A tyrosine sits on a strand of the target, the phosphoserine phosphatase SerB from Lactobacillales, offering both an aromatic ring to lean on and a hydroxyl to hydrogen bond with. A 68-residue minibinder was designed against the site around it. Every structure and binding outcome here was computed, not measured.

Target: MKKVKGLLVMDVDSTLIMEEGIDLLGEEAGVGEQVASITERAMRGELDFEEALRERVALLKGLPETVLDTILGRIHFTPGAKELVAELHKRGYKVAVVSGGFHQTVDILAERLNLDYVKANHLEIINGKLTGRVLGE

Starting binder: MEDNKEILRMLQEFEKINEKKGFIVLAFGTSKKDVKKIIEEMYEYVKEEKEITIYRIENGKIIEIERR

Backbone model:
Amino acid sequence: MKKVKGLLVMDVDSTLIMEEGIDLLGEEAGVGEQVASITERAMRGELDFEEALRERVALLKGLPETVLDTILGRIHFTPGAKELVAELHKRGYKVAVVSGGFHQTVDILAERLNLDYVKANHLEIINGKLTGRVLGE
Amino acid sequence: MEDNKEILRMLQEFEKINEKKGFIVLAFGTSKKDVKKIIEEMYEYVKEEKEITIYRIENGKIIEIERR
Repeated sequence: MKKVKGLLVMDVDSTLIMEEGIDLLGEEAGVGEQVASITERAMRGELDFEEALRERVALLKGLPETVLDTILGRIHFTPGAKELVAELHKRGYKVAVVSGGFHQTVDILAERLNLDYVKANHLEIINGKLTGRVLGE
Repeated sequence: MEDNKEILRMLQEFEKINEKKGFIVLAFGTSKKDVKKIIEEMYEYVKEEKEITIYRIENGKIIEIERR
């Protein structure tokens, strides 16, 4: 086992993928404008980002979990993302990511990119449907 | 952090600066709170290092340096 020289930490949403999962979910649920409005309020400092996340996820209540596969097909890696991770590993670095998205999708993307660690949120899913809640509050 | 070449360029520069100074953490576009949490979760890679230097970078610029 080669010695690990260090750790790269990246925001996956701004670095390694071109789309944001919550926006795609909002579009699939027909509430894209409402999701965008909440995001804008949070960016203006009118909401805590955790409050904004809860409000946006609440809009997704009732969405079938199969929508997660749909949005995975709409997410594209930033050009060169796989090559970057491979080069970082070759140089002895571990790659961790933070995401404002959800483990239910980000974990699959991380596997495809060969990432070492994911910090993301969890969607509550009961009987095949999103409940509108974020787990681990 | 728009460019993969820029990430690698910065890594090379920090490797030169921290040669033989131990473990490097480069954090691009991530909060101090999230970086701290990730280091805790990945403690197995960090626990035996004598020196840890953490660089937080936003928009290609170093915004914070922390040494432990």

In the starting model, the binder's first strand paired with the target's backbone from Lys5 to Asp11. Its first helix lay against the target's Leu84, Arg91 and that tyrosine, Tyr93, while its second covered the target's Val9, Tyr117 and Lys119. A script chose mutations to the binder, and each mutant was built on and compared with the template, the best design up to that point.

## Mutant 1: Leu11, Phe28, Tyr45, Glu49

Tryptophan in place of Leu11, Tyr45 and Glu49, with aspartate in place of Phe28, left a far weaker predicted binder. No reliable complex emerged. Leu11 had rested on the target's Tyr93, and Phe28 on its Leu8 and Met10. Crowding, or a charge among those greasy side chains, could explain the loss.

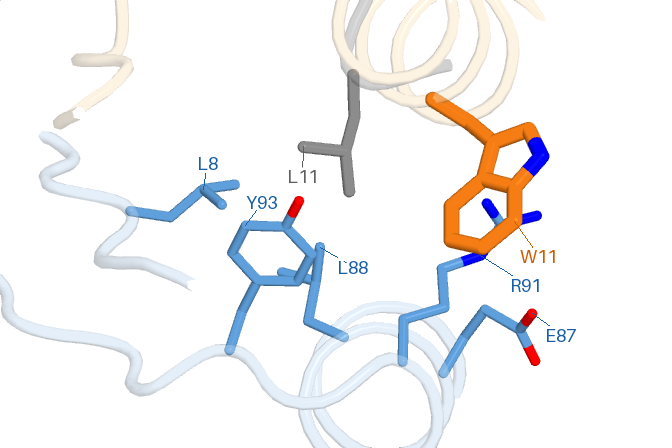
Tryptophan (orange) in place of Leu11 (gray), overlaid on the template's pose, with the target's Leu8, Arg91 and Tyr93 in blue. Only one of the repeated predictions is pictured each time, with dashes for its possible hydrogen bonds; the text counts only contacts that most of the models share.

## Mutant 2: Leu11, Phe23, Phe28, Glu49

The mutant with alanine in place of Leu11 and Phe23, and glutamine in place of Phe28 and Glu49, was expected to bind much less tightly. Its position on the target was uncertain. Phe23 had covered the target from Val4 to Leu7, and trimming it alongside Leu11 and Phe28 probably removed too much hydrophobic surface.

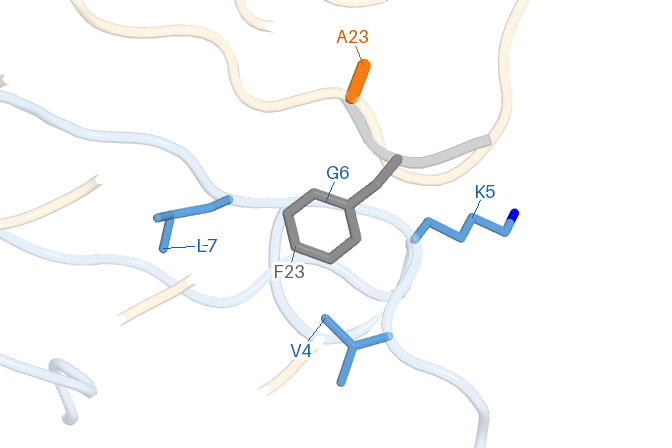
Alanine in place of Phe23, overlaid on the template's pose beside the target's Val4 to Leu7.

## Mutant 3: Leu26, Met42

When tryptophan went in place of Leu26 and valine in place of Met42, predicted binding declined. Trp26 kept the strand pairing and traded the target's Leu8 for packing and a hydrogen bond with its Tyr93. The shorter Val42 touched the target's Leu7 and Val9 but no longer reached Tyr117. Either mutation could have been responsible.

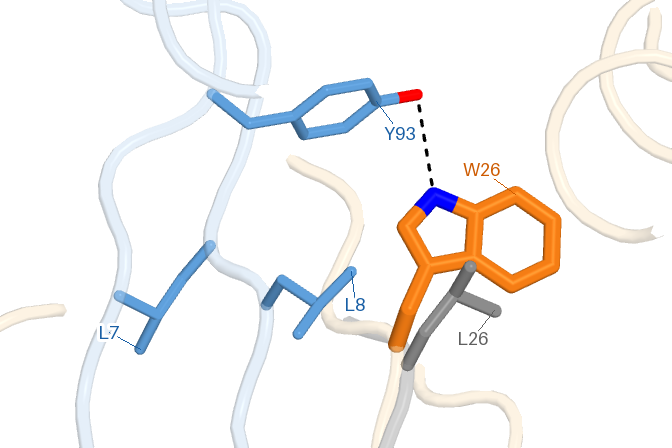
Tryptophan in place of Leu26, with the target's Leu7, Leu8 and Tyr93.

## Mutant 4: Gln12, Ile39

Introducing alanine in place of Gln12 and leucine in place of Ile39 kept predicted affinity about level. Ala12 lost touch with the target's Arg91, suggesting that this contact was dispensable. Position 39 only grazed the target's Leu7 with either side chain. The template stayed.

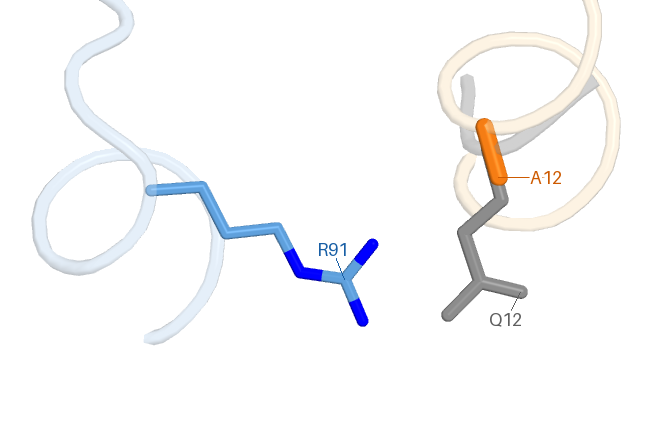
Alanine in place of Gln12, near the target's Arg91.

## Mutant 5: Ala27, Ile38

Should the binder carry glutamate in place of Ala27 and leucine in place of Ile38, the prediction was that affinity would fall sharply. Leu38 held the target's Val9 and Tyr117 but let go of Ala96 and Lys119, and the binder's Asp34 lost its salt bridge to that lysine. Glu27 put a carboxylate near the target's nonpolar Val9, plausibly a poor setting for a charge.

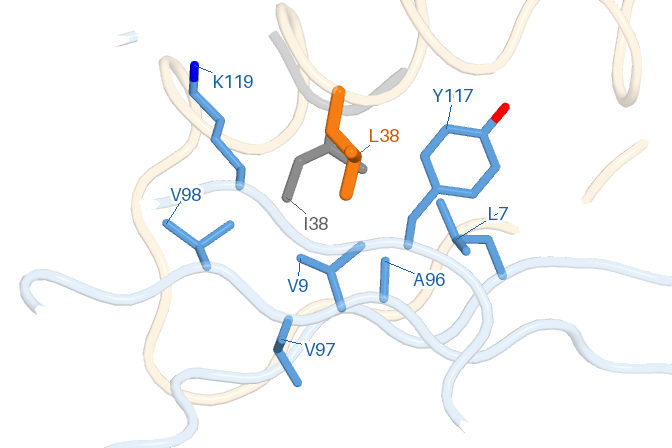
Leucine in place of Ile38, among the target's Val9, Ala96, Tyr117 and Lys119.

## Mutant 6: Thr30, Lys50

Predicted affinity after valine in place of Thr30 and glutamine in place of Lys50 was improved. Valine resembles threonine with a methyl for the hydroxyl. It dropped the contact with the target's Asp11 but kept Val9, Met10 and Val98, a greasy patch that probably suited it better. Gln50 removed a positive charge near the target's Lys3, which may also have helped. Both mutations entered the template.

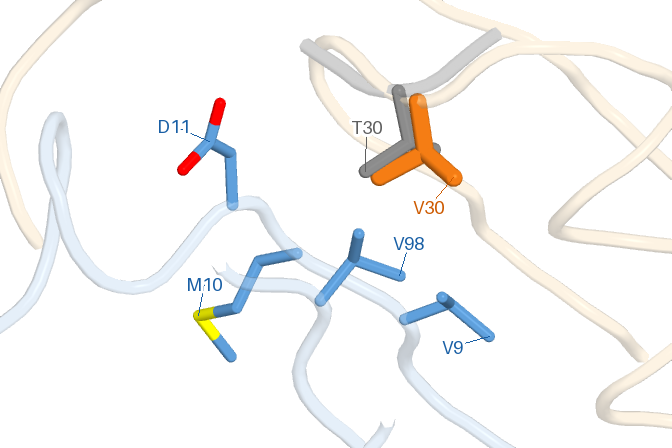
Valine in place of Thr30, with the target's Val9, Met10, Asp11 and Val98.

## Mutant 7: Ala27, Lys37, Tyr45, Lys47

Aspartate in place of Ala27, glycine in place of Tyr45, and glutamine in place of Lys37 and Lys47 made for a weaker binder in the prediction. Gln37 still met the target's Lys119, but Gln47 left its Lys3, and Gly45 gave up the tyrosine's packing against its Val4 and Lys94. Glycine also tends to loosen helices, and position 27 again carried an acid.

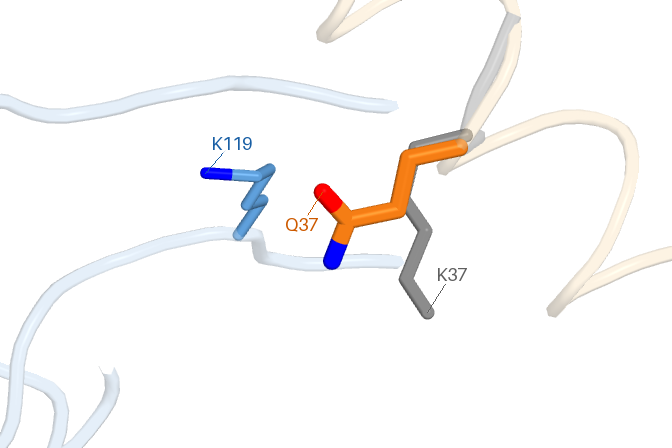
Glutamine in place of Lys37, beside the target's Lys119.

## Mutant 8: Leu11, Phe23

With glutamine in place of Leu11 and aspartate in place of Phe23, the mutant looked likely to bind far less tightly. It could not be placed convincingly. Leu11 had contacted the target's Leu8 and Tyr93, and Phe23 its Lys5, Gly6 and Leu7. Polar side chains presumably could not replace that packing, even with an acid near a lysine.

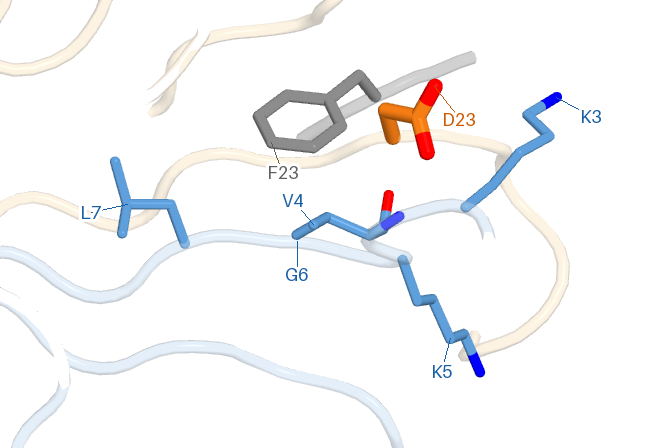
Aspartate in place of Phe23, with the target's Lys3 to Leu7.

## Mutant 9: Val25, Ala27, Val30, Tyr45

When the template received alanine in place of Val25, glutamate in place of Ala27, proline in place of Val30 and phenylalanine in place of Tyr45, modelled binding dropped steeply. There was no trustworthy structure to inspect. Val25 had leaned on the target's Leu7, and proline may have bent the loop facing its Met10 and Val98. Removing Tyr45's hydroxyl seemed the mildest change.

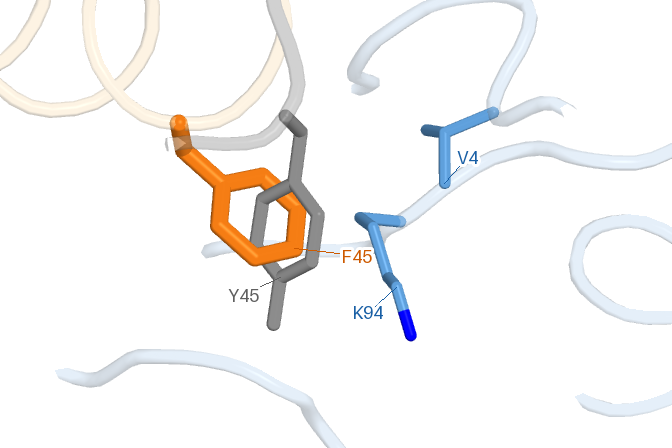
Phenylalanine in place of Tyr45, overlaid on the template's pose near the target's Val4 and Lys94.

## Mutant 10: Leu26, Ile38

Introducing phenylalanine in place of Leu26 and valine in place of Ile38 roughly preserved computed affinity, and the template was retained. Phe26 stayed paired with the target's strand while its side chain moved from the target's Leu8 to Tyr93. Val38 lost the target's Ala96, as Leu38 had, so that contact alone probably did not explain mutant 5.

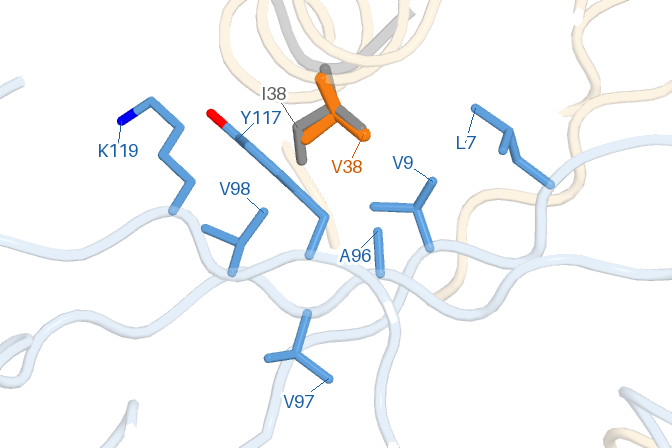
Valine in place of Ile38, among the target's Val9, Ala96 and Tyr117.

## Mutant 11: Val30, Met42

If the binder carried isoleucine in place of Val30 and histidine in place of Met42, its affinity was predicted to hold steady. Ile30 covered the same hydrophobic patch and also reached the target's Asp11. His42 kept the target's Leu7 and Tyr117 but lost Lys94. Neither mutation was carried forward.

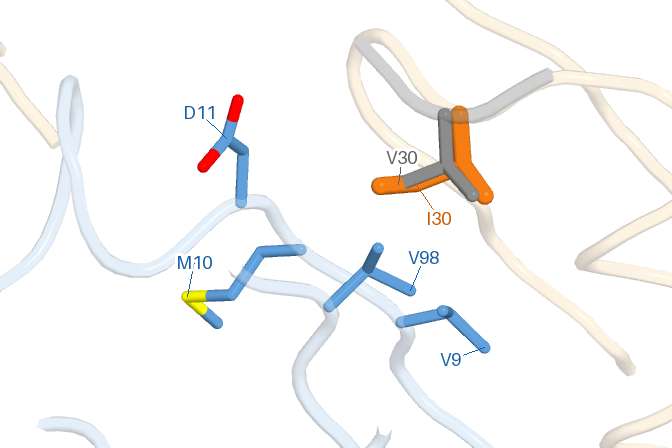
Isoleucine in place of Val30, with the target's Val9, Met10, Asp11 and Val98.

## Mutant 12: Asn4, Glu15, Leu26, Gly29

Expected affinity after tyrosine in place of Asn4, isoleucine in place of Glu15, glutamine in place of Leu26 and alanine in place of Gly29 was greatly reduced. No dependable binding mode appeared. Asn4 had hydrogen bonded to the target's backbone at Pro79 and Gly80, and Glu15 to its Tyr93. Losing those bonds, or putting a polar group against the target's Leu8, could have been costly.

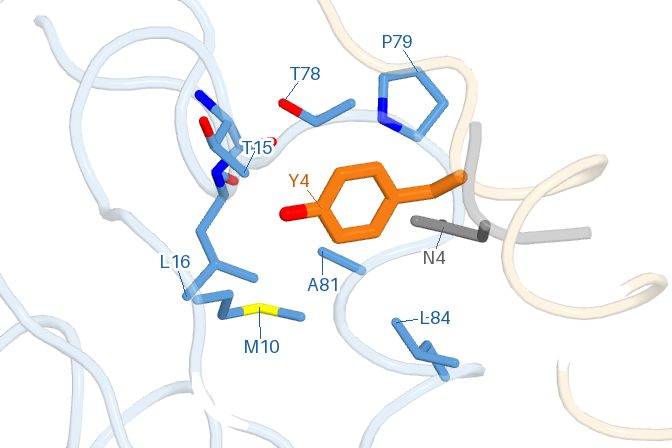
Tyrosine in place of Asn4, near the target's Thr78, Pro79 and Leu84.

## Mutant 13: Gln12, Gly22, Ala27, Gln50

Tryptophan in place of Gln12, glutamine in place of Gly22, leucine in place of Ala27 and tyrosine in place of Gln50 left the binder much weaker by prediction. Trp12 only brushed the target's Arg91, and Gln22 and Tyr50 made little contact. Leu27 pressed on the target's Val9, while the binder's Val25, Phe28 and Val30 lost the target's Leu7, Leu8 and Val98, respectively. Bulk at position 27 may have unseated its neighbours.

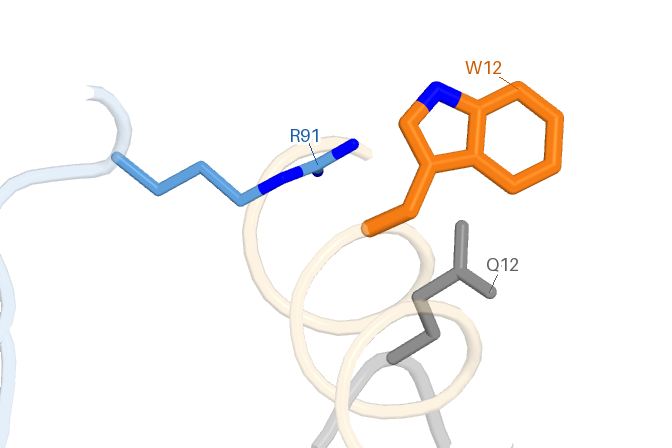
Tryptophan in place of Gln12, near the target's Arg91.

## Mutant 14: Phe23, Val30, Glu41, Lys47

The mutant with valine in place of Phe23, phenylalanine in place of Val30, tyrosine in place of Glu41 and isoleucine in place of Lys47 was predicted to grip far less tightly. Its placement was unreliable. Valine may have been too small to cover the target's Lys5 to Leu7, and a ring at position 30 too large beside its Met10 and Val98.

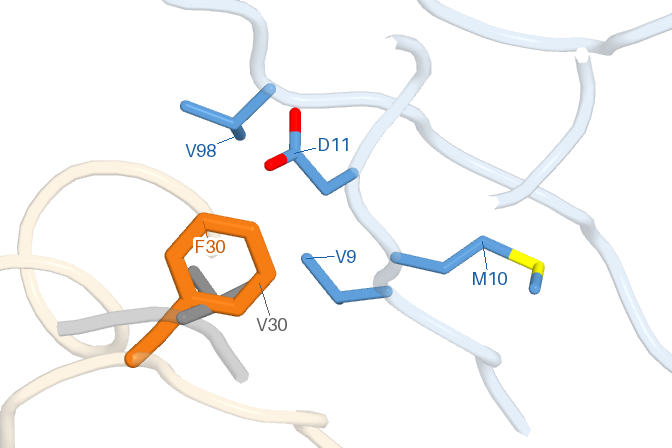
Phenylalanine in place of Val30, with the target's Val9, Met10 and Val98.

## Mutant 15: Lys5, Gln12, Leu26, Glu41

When methionine went in place of Lys5, isoleucine in place of Gln12, phenylalanine in place of Leu26 and aspartate in place of Glu41, predicted binding improved. Phe26 now spanned the target's Leu8 and Tyr93, although the binder's Leu11 lost that tyrosine. Asp41 added a hydrogen bond to the target's Tyr117, Ile12 rested on its Arg91, and Met5 made no lasting contact. Phe26 had brought no net gain in mutant 10, so the credit belonged to the combination, which became the template.

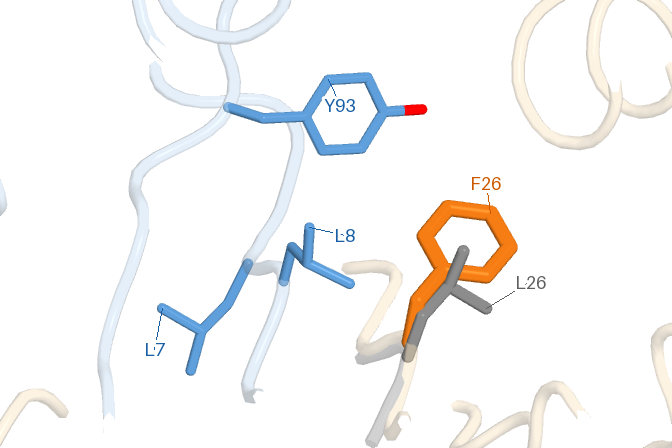
Phenylalanine in place of Leu26, with the target's Leu7, Leu8 and Tyr93.

## Mutant 16: Ile24, Phe28

Introducing proline in place of Ile24 and valine in place of Phe28 left modelled affinity much the same. Proline has no backbone NH, and the pairing with the target's Lys5 vanished while that with Leu7 survived. Val28 kept its backbone bonds and the target's Met10, but lost Thr15. A smaller nonpolar residue seemed sufficient there. The template did not change.

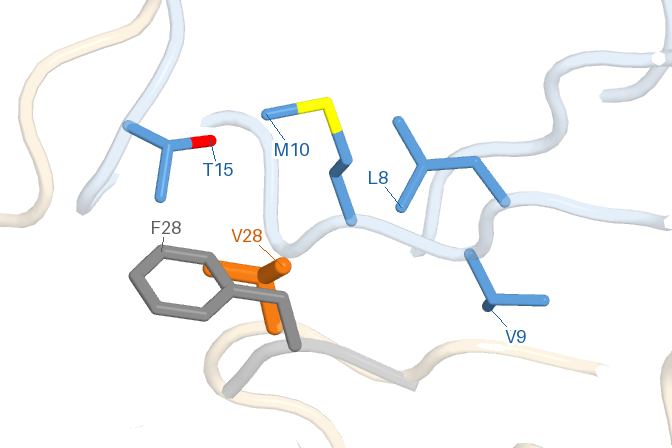
Valine in place of Phe28, with the target's Val9, Met10 and Thr15.

## What the target wants

The best predicted binder was mutant 15, carrying Met5, Ile12, Phe26, Val30, Asp41 and Gln50.

Final binder: MEDNMEILRMLIEFEKINEKKGFIVFAFGVSKKDVKKIIEDMYEYVKEEQEITIYRIENGKIIEIERR

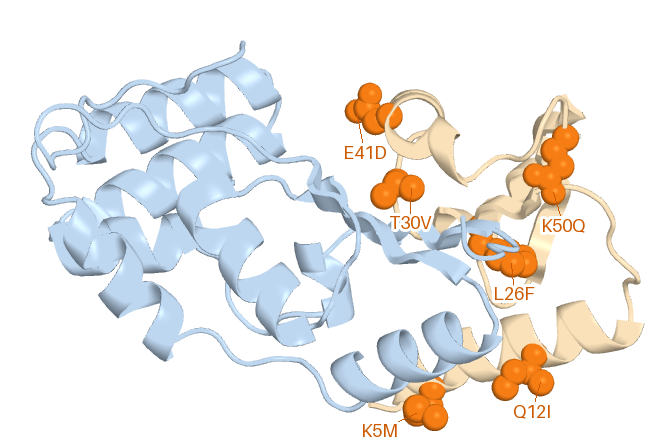
The final complex, with the target in pale blue, the binder in pale orange and the mutated side chains as orange spheres.

Because mutations always came in groups, preferences at single positions are inferences. The predictions favored a binder strand paired through positions 24, 26 and 28 with the target's Lys5 to Asp11, and lined with nonpolar side chains: phenylalanine at 23, phenylalanine or leucine at 26, and phenylalanine or valine at 28. Just beyond it, valine or isoleucine at 30 suited the target's Val9, Met10 and Val98.

On the binder's helices, the favored designs kept Leu11, isoleucine or valine at 38, and Tyr45 against the target's Val4 and Lys94. Polar contacts completed the interface: the binder's Asn4 with the target's Thr78 and Pro79, Glu15 with its Lys5, Arg91 and Tyr93, Asp34 with its Lys119, and Asp41 with its Tyr117.

The predictions argued against replacing the binder's Leu11 or Phe23, enlarging or charging Ala27, putting polar side chains at 26 or 28, and using proline or phenylalanine at 30.